The target is transcription factor Pcc1 from a Desulfurococcaceae archaeon.

Target sequence (residues cited without a prefix): MRLGITYRVRADSSVLNALHRALVPEILSLPSTCTGEVSTTQSDLVILVECSSLSKLRAVNNNLIGLVILLLRIVGELSNDRDST

Starting antibody Fv (H: for heavy, L: for light, each numbered sequentially): VH: DVQLQESGPSLVKPSQTLSLTCSVTGDKGRFKKWSWIRKFPGNRLEYMGFVVDKTIKGYNPSLKSRISITRDTSKNQYYLDLNSVTTEDTATYYCANLNLEYWGQGTLVTVSA VL: DIVLTQSPATLSVTPGNSVSLSCRASQSIDFFLHWYQQKSHESPRLLIKYVSTRSSGIPSRFSGSGSGTDFTLSINSVETEDFGMYFCQQSLGNNHTFGGGTKLEIK

Predicted starting complex, target first:
């Protein structure tokens, strides 16, 4: 059974491009039991991850989510972000 | 074995809507992103756009007002609609999936009066 | 639009020799560059993603390098099944574009 998560991050294109650049190395280093892709539109960044086991998906998810949140916090502080998370 | 197959009309008149279907077989739920690409006479390739799920779409800006890409999960199919075609839309149309690693065979569509 | 210029347009080679194909971008695309092969009467096939990562099942004689604006696809010891068209493609942002292609043909 393939288990998957899709993330959608909505932000300005400059923020999305920064996230995209940071996420590609993580996608390229996924374990062989996982596959992933990162794509952008004008207003969204989409991360797709699928794994053959829940434990692998959880580990990948924790790493990716942590990176996304860290980068959004950094960008928000530099641009006086109204982040209330 | 994963296979993608394009289907639809081979001849469309100017000003009509070009509608194509991509049917996917051998897929066990691995395909989350669906793309359309076309190849014009003279070997020029153009990325047309993609859809992820039913709501996340990225379209080539030059086509944005004319293009719609949609998915039917119950039939494991996805569709291309291109409005108001002209003879310049004559091309071989490909559907593709999974980081463009799997491509259909392609279908030639001629736009002619 | 980001323009990708491929050179040469045609490259003639004797099987067993090695070749390099060039792709140059009109502005920096960092590492968002991919390579495809298309043989006669076939659909395109992804060879290399993100400059240097081979797609699954691609022989090790194919390799990619470069960054920013200048990228190279190398084929060591060309085999007869390698003849055909080669395209680069960039995926920076939301407006992806392809290069015009290089035809690899037997000398």
């Amino acid at each position: 059974m393939r288990l998957g998560i899709t993330y959608r991050v909505r932000a300005d294109s400059s923020v999305l491009n920064a996230l995209h650049r940071a996420l590609v190395p993580e996608i390229l280093s996924l374990p062989s039991t996982c596959t992933g892709e990162v794509s952008t539109t004008q207003s969204d960044l989409v991360i797709l991850v699928e794994c053959s086991s829940l434990s692998k998906l959880r580990a990948v998810n924790n790493n990716l989510i942590g990176l996304v949140i860290l980068l959004l916090r950094i960008v928000g502080e530099l641009s006086n972000d109204r982040d209330s998370t | 074995d994963v296979q993608l197959q394009e289907s639809g009309p081979s001849l469309v008149k100017p000003s009509q809507t070009l509608s194509l279907t991509c049917s996917v077989t051998g897929d066990k739920g691995r395909f989350k992103k669906w793309s359309w690409i076309r190849k014009f006479p003279g070997n020029r390739l153009e990325y047309m756009g993609f859809v992820v799920d039913k709501t996340i779409k990225g379209y080539n800006p030059s086509l944005k007002s004319r293009i719609s890409i949609t998915r039917d999960t119950s039939k494991n199919q996805y569709y291309l609609d291109l409005n108001s075609v002209t003879t310049e839309d004559t091309a071989t149309y490909y559907c593709a999936n999974l980081n463009l690693e799997y491509w259909g065979q392609g279908t030639l569509v001629t736009v002619s009066a | 639009d980001i323009v990708l210029t491929q050179s040469p347009a045609t490259l003639s080679v004797t099987p067993g020799n090695s070749v390099s194909l060039s792709c140059r971008a009109s502005q920096s695309i960092d590492f968002f560059l991919h390579w495809y092969q298309q043989k006669s009467h076939e659909s395109p096939r992804l060879l290399i993603k993100y400059v240097s990562t081979r797609s699954s099942g691609i022989p090790s004689r194919f390799s990619g390098s470069g960054s920013g604006t200048d990228f190279t696809l190398s084929i060591n010891s060309v085999e007869t099944e390698d003849f055909g068209m080669y395209f680069c493609q960039q995926s920076l942002g939301n407006n992806h574009t392809f290069g015009g292609g290089t035809k690899l043909e037997i000398k």

All structures and outcomes here are computed predictions, and none has been checked by experiment.

The first mutant combines H:p.Leu98Phe and H:p.Asn99Leu in CDR-H3 with L:p.Ser91Arg in CDR-L3. H:Asn99 lies against Glu37 on a target strand and makes a backbone hydrogen bond with it, while H:Leu98 only grazes Glu37 and L:Ser91 only grazes His20. The mutant ranks far lower than the starting design, which remains the working design. No reliable bound structure emerges. Crowding, or the loss of a polar neighbour for Glu37, could be responsible, but the swaps cannot be judged separately.

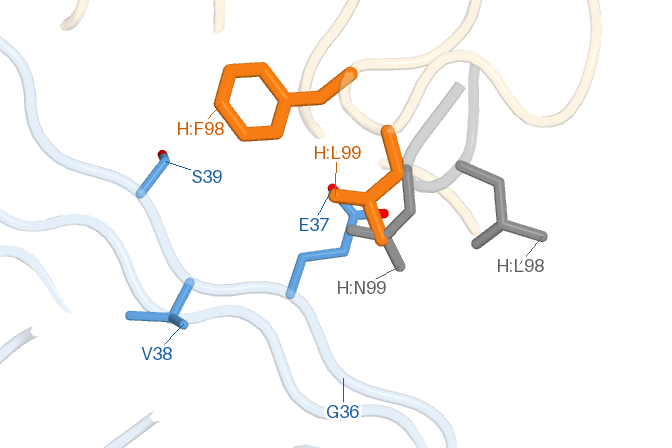
H:p.Asn99Leu and H:p.Leu98Phe beside Glu37, Val38 and Ser39, with old side chains gray, new ones orange and target residues blue. In every panel, a dashed line is a polar contact in that particular model; only those that persist from model to model count as bonds in the text.

Next, H:p.Lys33Ile in CDR-H1 is paired with L:p.Asn94His in CDR-L3. H:Lys33 rests on Glu37, forms a salt bridge with it and hydrogen-bonds to Ser39, while L:Asn94 sits against Thr41. The pair is predicted to boost binding, and this becomes the working design. H:Ile33 contacts Glu37 and Leu48 and makes a backbone hydrogen bond with Glu37, and L:His94 reaches Gln42 as well as Thr41. H:Arg30 and H:Lys32 gain backbone hydrogen bonds with Thr35 and Glu37 respectively, and H:Phe31 now meets Glu37 while H:Asn99 stops packing there. Nonpolar contact and a better-seated loop may outweigh the lost salt bridge, though either swap could be supplying the gain.

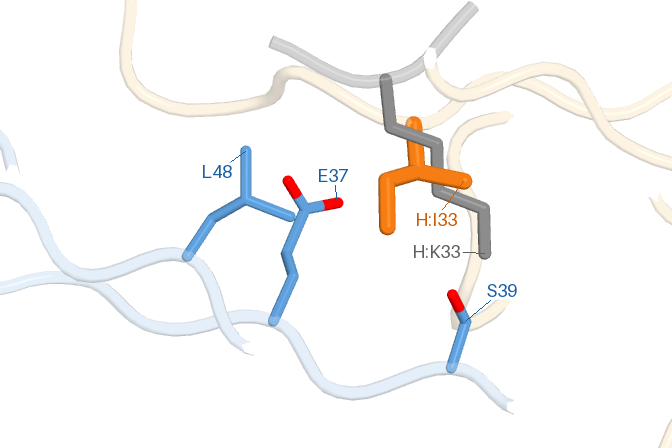
H:p.Lys33Ile with Glu37, Ser39 and Leu48.

Another mutant puts H:p.Lys28Glu in CDR-H1, and L:p.Asp30Gln and L:p.Phe32Ile in CDR-L1. H:Lys28 hardly reaches Arg2. The light-chain residues face a target helix, where L:Asp30 forms a salt bridge with Arg21 and L:Phe32 covers His20, Arg21 and Val24. This combination is predicted to bind much more weakly and is dropped. The model cannot place it with confidence, plausibly because it removes both a charge partner and a broad aromatic surface from the helix.

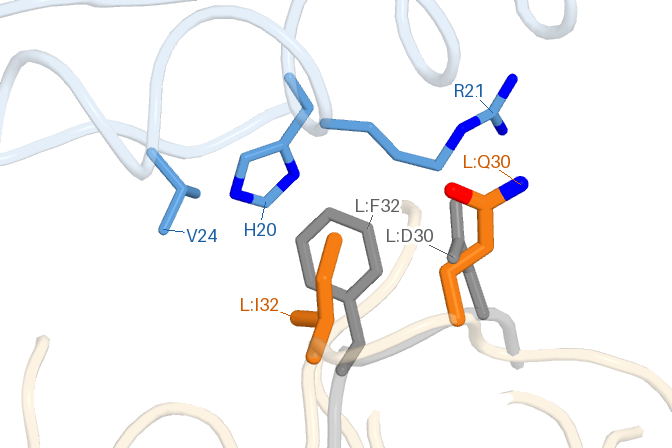
L:p.Phe32Ile and L:p.Asp30Gln facing His20, Arg21 and Val24.

Polar side chains come in with H:p.Ile56Gln, L:p.Phe31Gln and L:p.His94Glu. H:Ile56 in CDR-H2 lies on Arg8 and Val46, L:Phe31 on Arg21 and Val24, and L:His94 on Thr41 and Gln42. The result ranks lower, so the working design stays. H:Gln56 keeps the old contacts and hydrogen-bonds to Thr41 and Asp44. L:Glu94 also keeps its contacts and bonds to the Gln42 backbone, while L:Gln31 trades its packing for a bond to the Arg21 backbone. Surface hydrogen bonds compete with water, so they may not repay the lost nonpolar coverage.

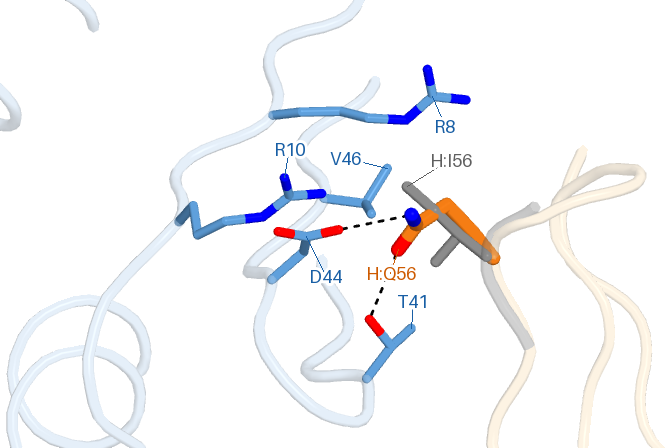
H:p.Ile56Gln among Arg8, Thr41, Asp44 and Val46.

L:p.Asp30Gln then appears alone, replacing the aspartate that nestles against Arg21 and pairs with its charge. It is expected to hurt badly and is not kept. There is no dependable binding geometry to inspect, but glutamine is longer and neutral, so the salt bridge is the likely casualty. This swap would have been enough to account for the poor showing of the earlier triple mutant containing it.

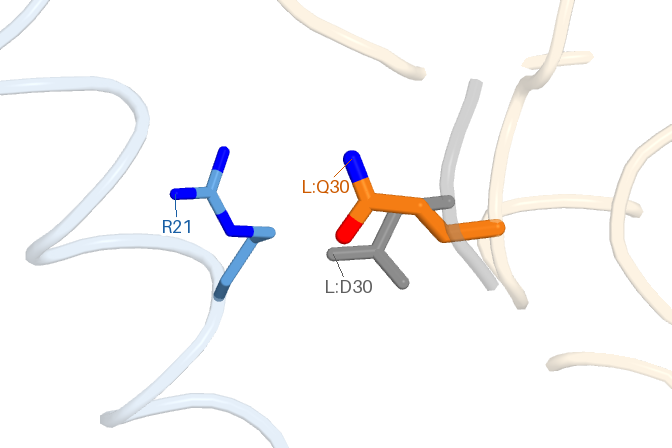
L:p.Asp30Gln next to Arg21.

In CDR-H1, H:p.Arg30Phe replaces a residue that touches Arg2 and Thr35 and makes a backbone hydrogen bond with Thr35. The swap is predicted to diminish binding and is set aside. H:Phe30 only brushes Arg2, and the loop's contacts shift: H:Asp27 meets Arg2, H:Phe31 leaves Glu37 for Leu3 and Gly4, and H:Lys32 loses its Glu37 hydrogen bond and its Leu48 contact. The cost probably comes from repositioning the loop as a whole.

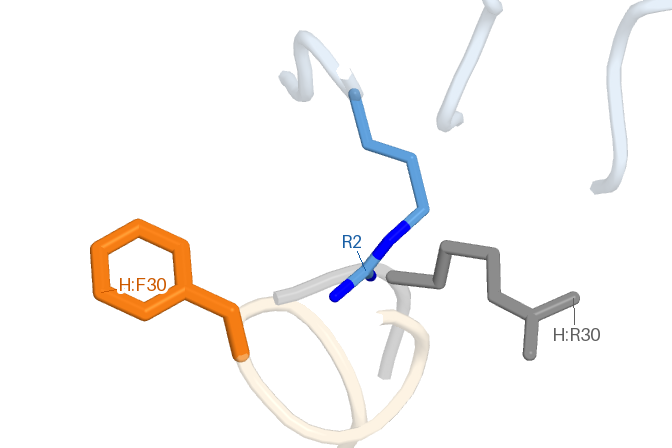
H:p.Arg30Phe near Arg2, with the old binder superimposed on the new pose.

Further along that loop comes H:p.Lys32Leu. The lysine makes a backbone hydrogen bond with Glu37, lies along Leu48 and forms a salt bridge with Glu50. This mutant ranks far below the working design and is discarded. Its placement on the target is uncertain. Leucine could in principle supply the backbone bond and the nonpolar contact, which points to lysine's charge or reach as the missing feature.

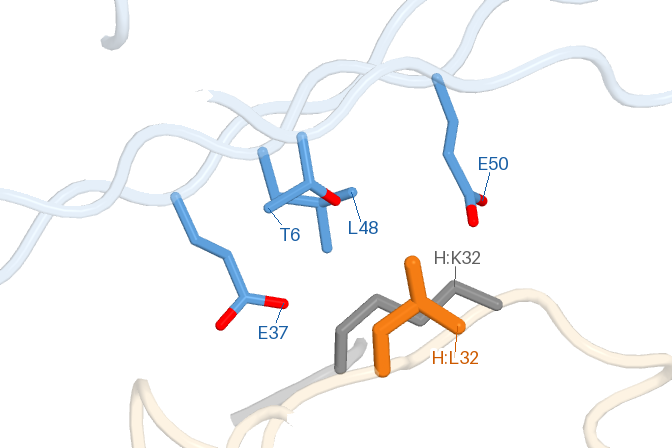
H:p.Lys32Leu with Glu37, Leu48 and Glu50.

The next mutant carries H:p.Phe31Leu, H:p.Leu98Met and L:p.Leu92Phe. In the working design, H:Phe31 contacts Glu37, H:Leu98 contacts Ser39, and L:Leu92 in CDR-L3 just skims Asn17. Together the swaps are predicted to diminish binding sharply, and none is retained. No convincing complex is modelled. All the side chains stay hydrophobic, so shape may matter, but the contacts do not identify a cause.

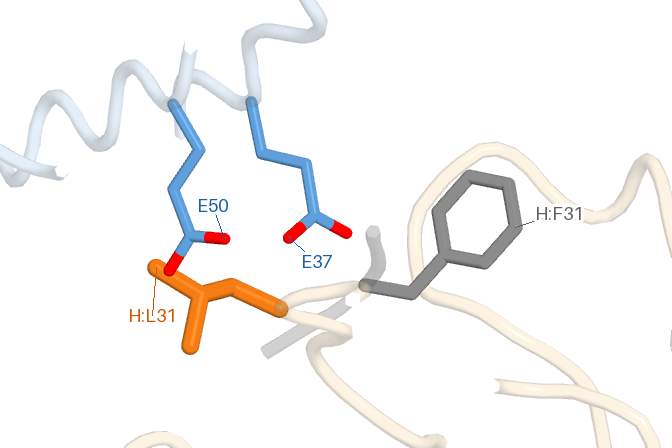
H:p.Phe31Leu near Glu37 and Glu50, with the mutant superimposed on the earlier design's pose.

H:p.Lys32Leu returns alongside L:p.His94Ser. These replace the lysine that engages Glu37, Leu48 and Glu50 and the histidine that rests on Thr41 and Gln42. Much weaker binding is predicted, and the working design is unchanged. The pose is again unreliable. Since the lysine swap does this by itself, we learn little about serine beyond its failure to compensate.

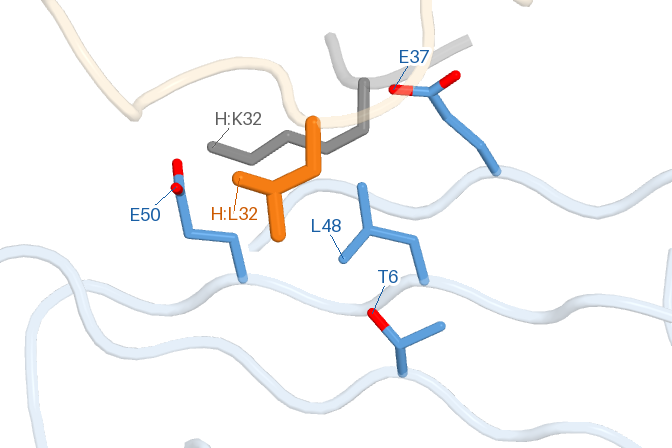
H:p.Lys32Leu shown with Thr6, Glu37, Leu48 and Glu50.

Phenylalanines on both chains change with H:p.Phe31Ile and L:p.Phe32Tyr. The heavy-chain ring sits on Glu37, and the light-chain ring spans His20, Arg21 and Val24. The pair ranks much lower and is left behind. The model settles on no trustworthy arrangement. Tyrosine's hydroxyl may fit poorly against the helix, or branched isoleucine may disturb CDR-H1, and this mutant cannot tell us which.

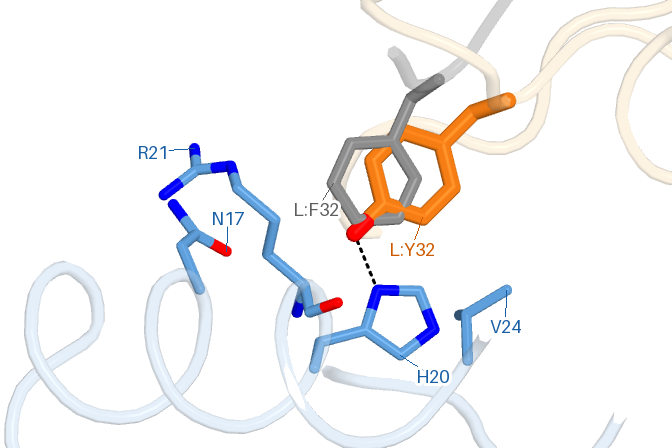
L:p.Phe32Tyr beside Asn17, His20, Arg21 and Val24.

Now take H:p.Ile33Leu, L:p.Phe31Trp and L:p.Gly93Ser together. H:Ile33 contacts Glu37 and Leu48, with a backbone hydrogen bond to the former. L:Phe31 covers Arg21 and Val24, and L:Gly93 makes a backbone hydrogen bond with Thr40. These swaps are expected to hurt considerably and are not adopted. With no credible pose, the reason is speculative: different branching, a larger ring or the loss of glycine's backbone freedom could each spoil a close fit.

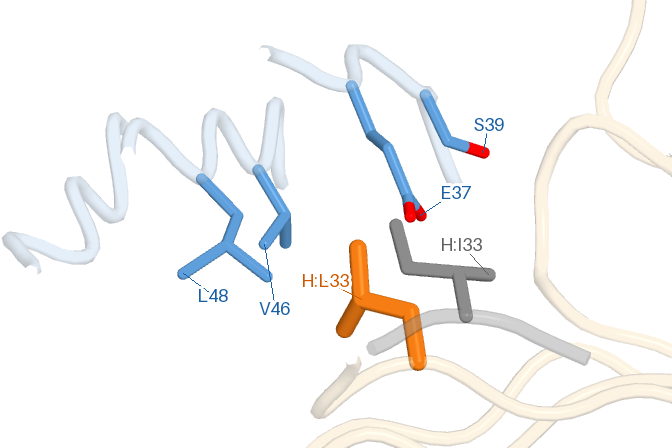
H:p.Ile33Leu with Glu37, Ser39, Val46 and Leu48.

On the helix side, L:p.Asp30Glu is combined with L:p.Tyr50Phe. L:Asp30 is the salt-bridge partner of Arg21, and L:Tyr50 in CDR-L2 lies over Val24 and Leu28. The mutant is predicted to bind far more weakly, so the working design stands. It yields no well-defined complex, despite keeping both the charge and the ring. Glutamate and glutamine are both longer than aspartate, hinting that length matters at L:30, but the missing tyrosine hydroxyl could also be responsible here.

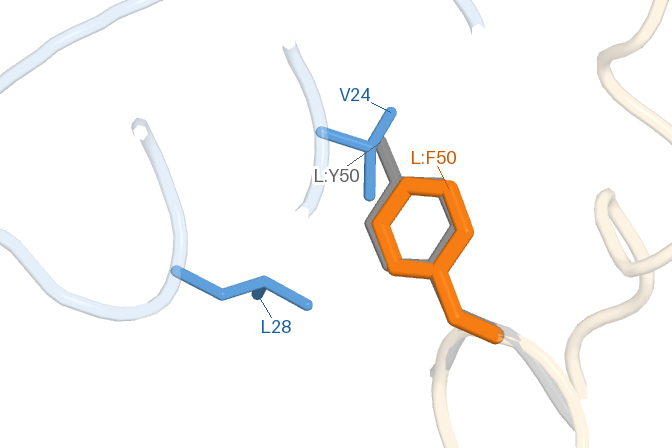
L:p.Tyr50Phe by Val24 and Leu28, with the mutant superimposed on the earlier design's pose.

In CDR-H2, H:p.Gly58Asn adds a side chain where glycine makes only glancing contact with Thr41. It ranks higher and is carried into the working design. H:Asn58 settles against Thr41, although H:Arg30 loses its backbone hydrogen bond with Thr35. A modest polar side chain probably fills unused space beside this polar target loop, and here the gain belongs to a single swap.

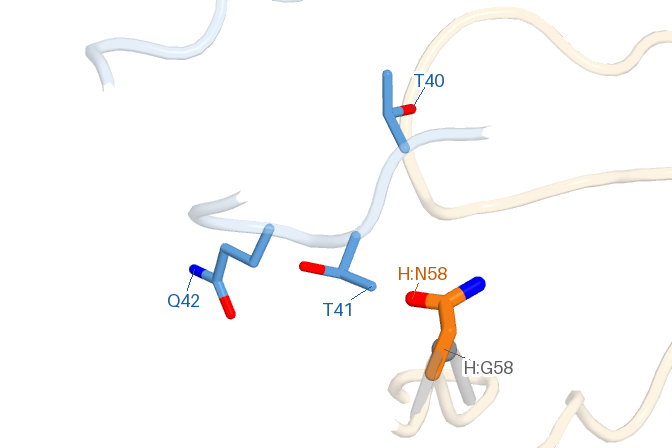
H:p.Gly58Asn beside Thr40, Thr41 and Gln42.

Also in CDR-H2, H:p.Val52Glu replaces a valine that now scarcely reaches Leu48. The swap is expected to hurt, and the working design keeps valine. H:Glu52 does form a salt bridge with Arg8, while H:Ile33 shifts its packing from Glu37 to Val46 and H:Leu98 picks up Glu37. The contacts do not clearly explain the decline, though the salt bridge may not cover the cost of taking a carboxylate out of water in this setting.

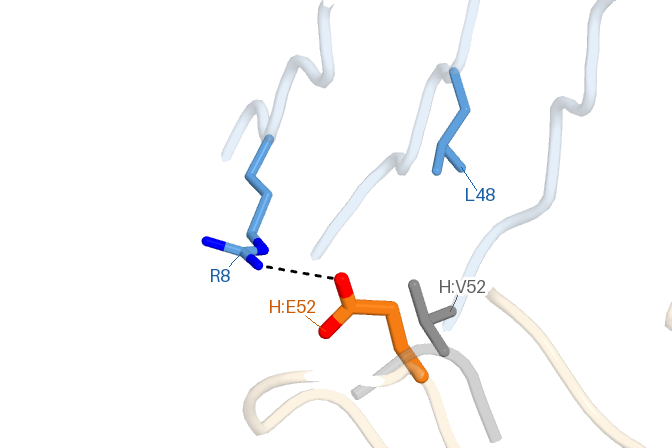
H:p.Val52Glu with Arg8 and Leu48.

H:p.Val52Glu is then joined by H:p.Phe31Arg and L:p.Leu92Trp. Beforehand, H:Val52 is marginally in touch with Leu48, H:Phe31 rests on Glu37, and L:Leu92 rests on Asn17. This mutant is predicted to bind more tightly and takes over as the working design. H:Arg31 forms a salt bridge with Glu50, H:Glu52 both lies against Arg8 and pairs with its charge, and L:Trp92 keeps the Asn17 contact. H:Ile56 gains contact with Asp44, and H:Asn97 hydrogen-bonds to Glu37. In exchange, H:Arg30 leaves Thr35, H:Lys32 loses its Glu37 bond and Leu48 contact, and H:Asp27 comes close to the like charge of Glu50. Better charge matching across the strands is a plausible reason for the gain. Because H:p.Val52Glu ranks lower alone, at least one of its companions seems necessary, but neither is isolated.

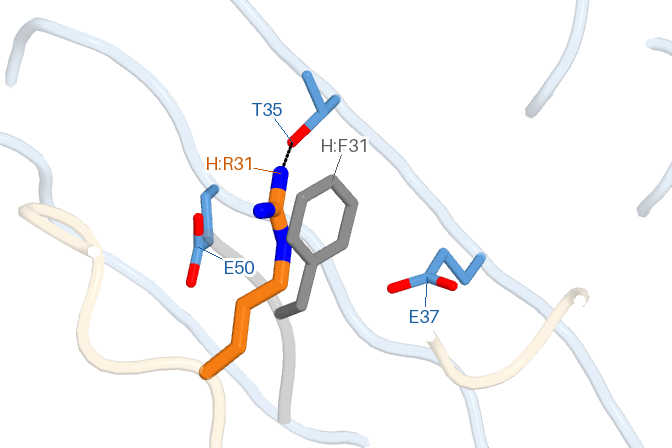
H:p.Phe31Arg with Thr35, Glu37 and Glu50, with the old binder superimposed on the new pose.

That mutant is the best overall, ranking far higher than the start with a confidently predicted interface. It carries H:p.Phe31Arg, H:p.Lys33Ile, H:p.Val52Glu, H:p.Gly58Asn, L:p.Leu92Trp and L:p.Asn94His.

Final sequence: VH: DVQLQESGPSLVKPSQTLSLTCSVTGDKGRRKIWSWIRKFPGNRLEYMGFVEDKTIKNYNPSLKSRISITRDTSKNQYYLDLNSVTTEDTATYYCANLNLEYWGQGTLVTVSA VL: DIVLTQSPATLSVTPGNSVSLSCRASQSIDFFLHWYQQKSHESPRLLIKYVSTRSSGIPSRFSGSGSGTDFTLSINSVETEDFGMYFCQQSWGHNHTFGGGTKLEIK

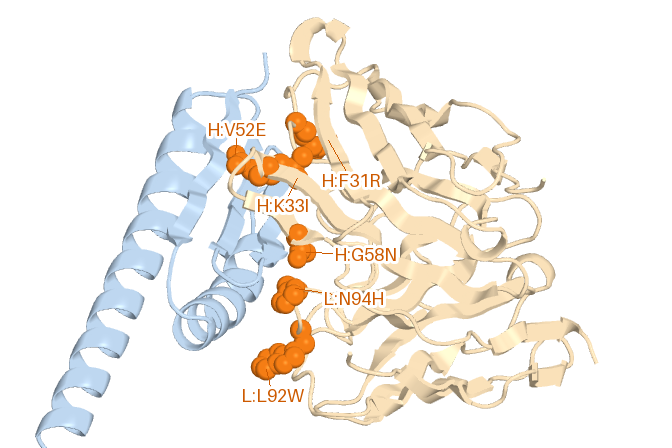
The whole final complex, with the target pale blue, the binder pale orange and side chains that differ from the start as orange spheres.

On the target helix, the predictions favor aspartate at L:30 against Arg21, with L:Phe31, L:Phe32 and L:Tyr50 covering His20, Arg21, Val24 and Leu28. Every mutant altering this group ranks lower, although only the aspartate is tested alone.

On the strands, they favor a positive partner for Glu50, supplied first by H:Lys32 and finally by H:Arg31. The best design also puts nonpolar H:Ile33 and H:Leu98 on Leu48 and H:Ile56 against Arg8 and Asp44, while H:Asn97, H:Leu98 and H:Asn99 hold Glu37 through side-chain and backbone hydrogen bonds. Glutamate at H:52 opposite Arg8 is favored only in combination. At the Thr41 and Gln42 loop, asparagine is preferred to glycine at H:58, with H:Phe50 and L:His94 completing the packing.

The predictions argue against glutamine at L:30, phenylalanine at H:30 and leucine at H:32 in the backgrounds tried. They also caution against trading nonpolar coverage for surface hydrogen bonds, or assuming that a conservative swap or an added salt bridge will suit this target.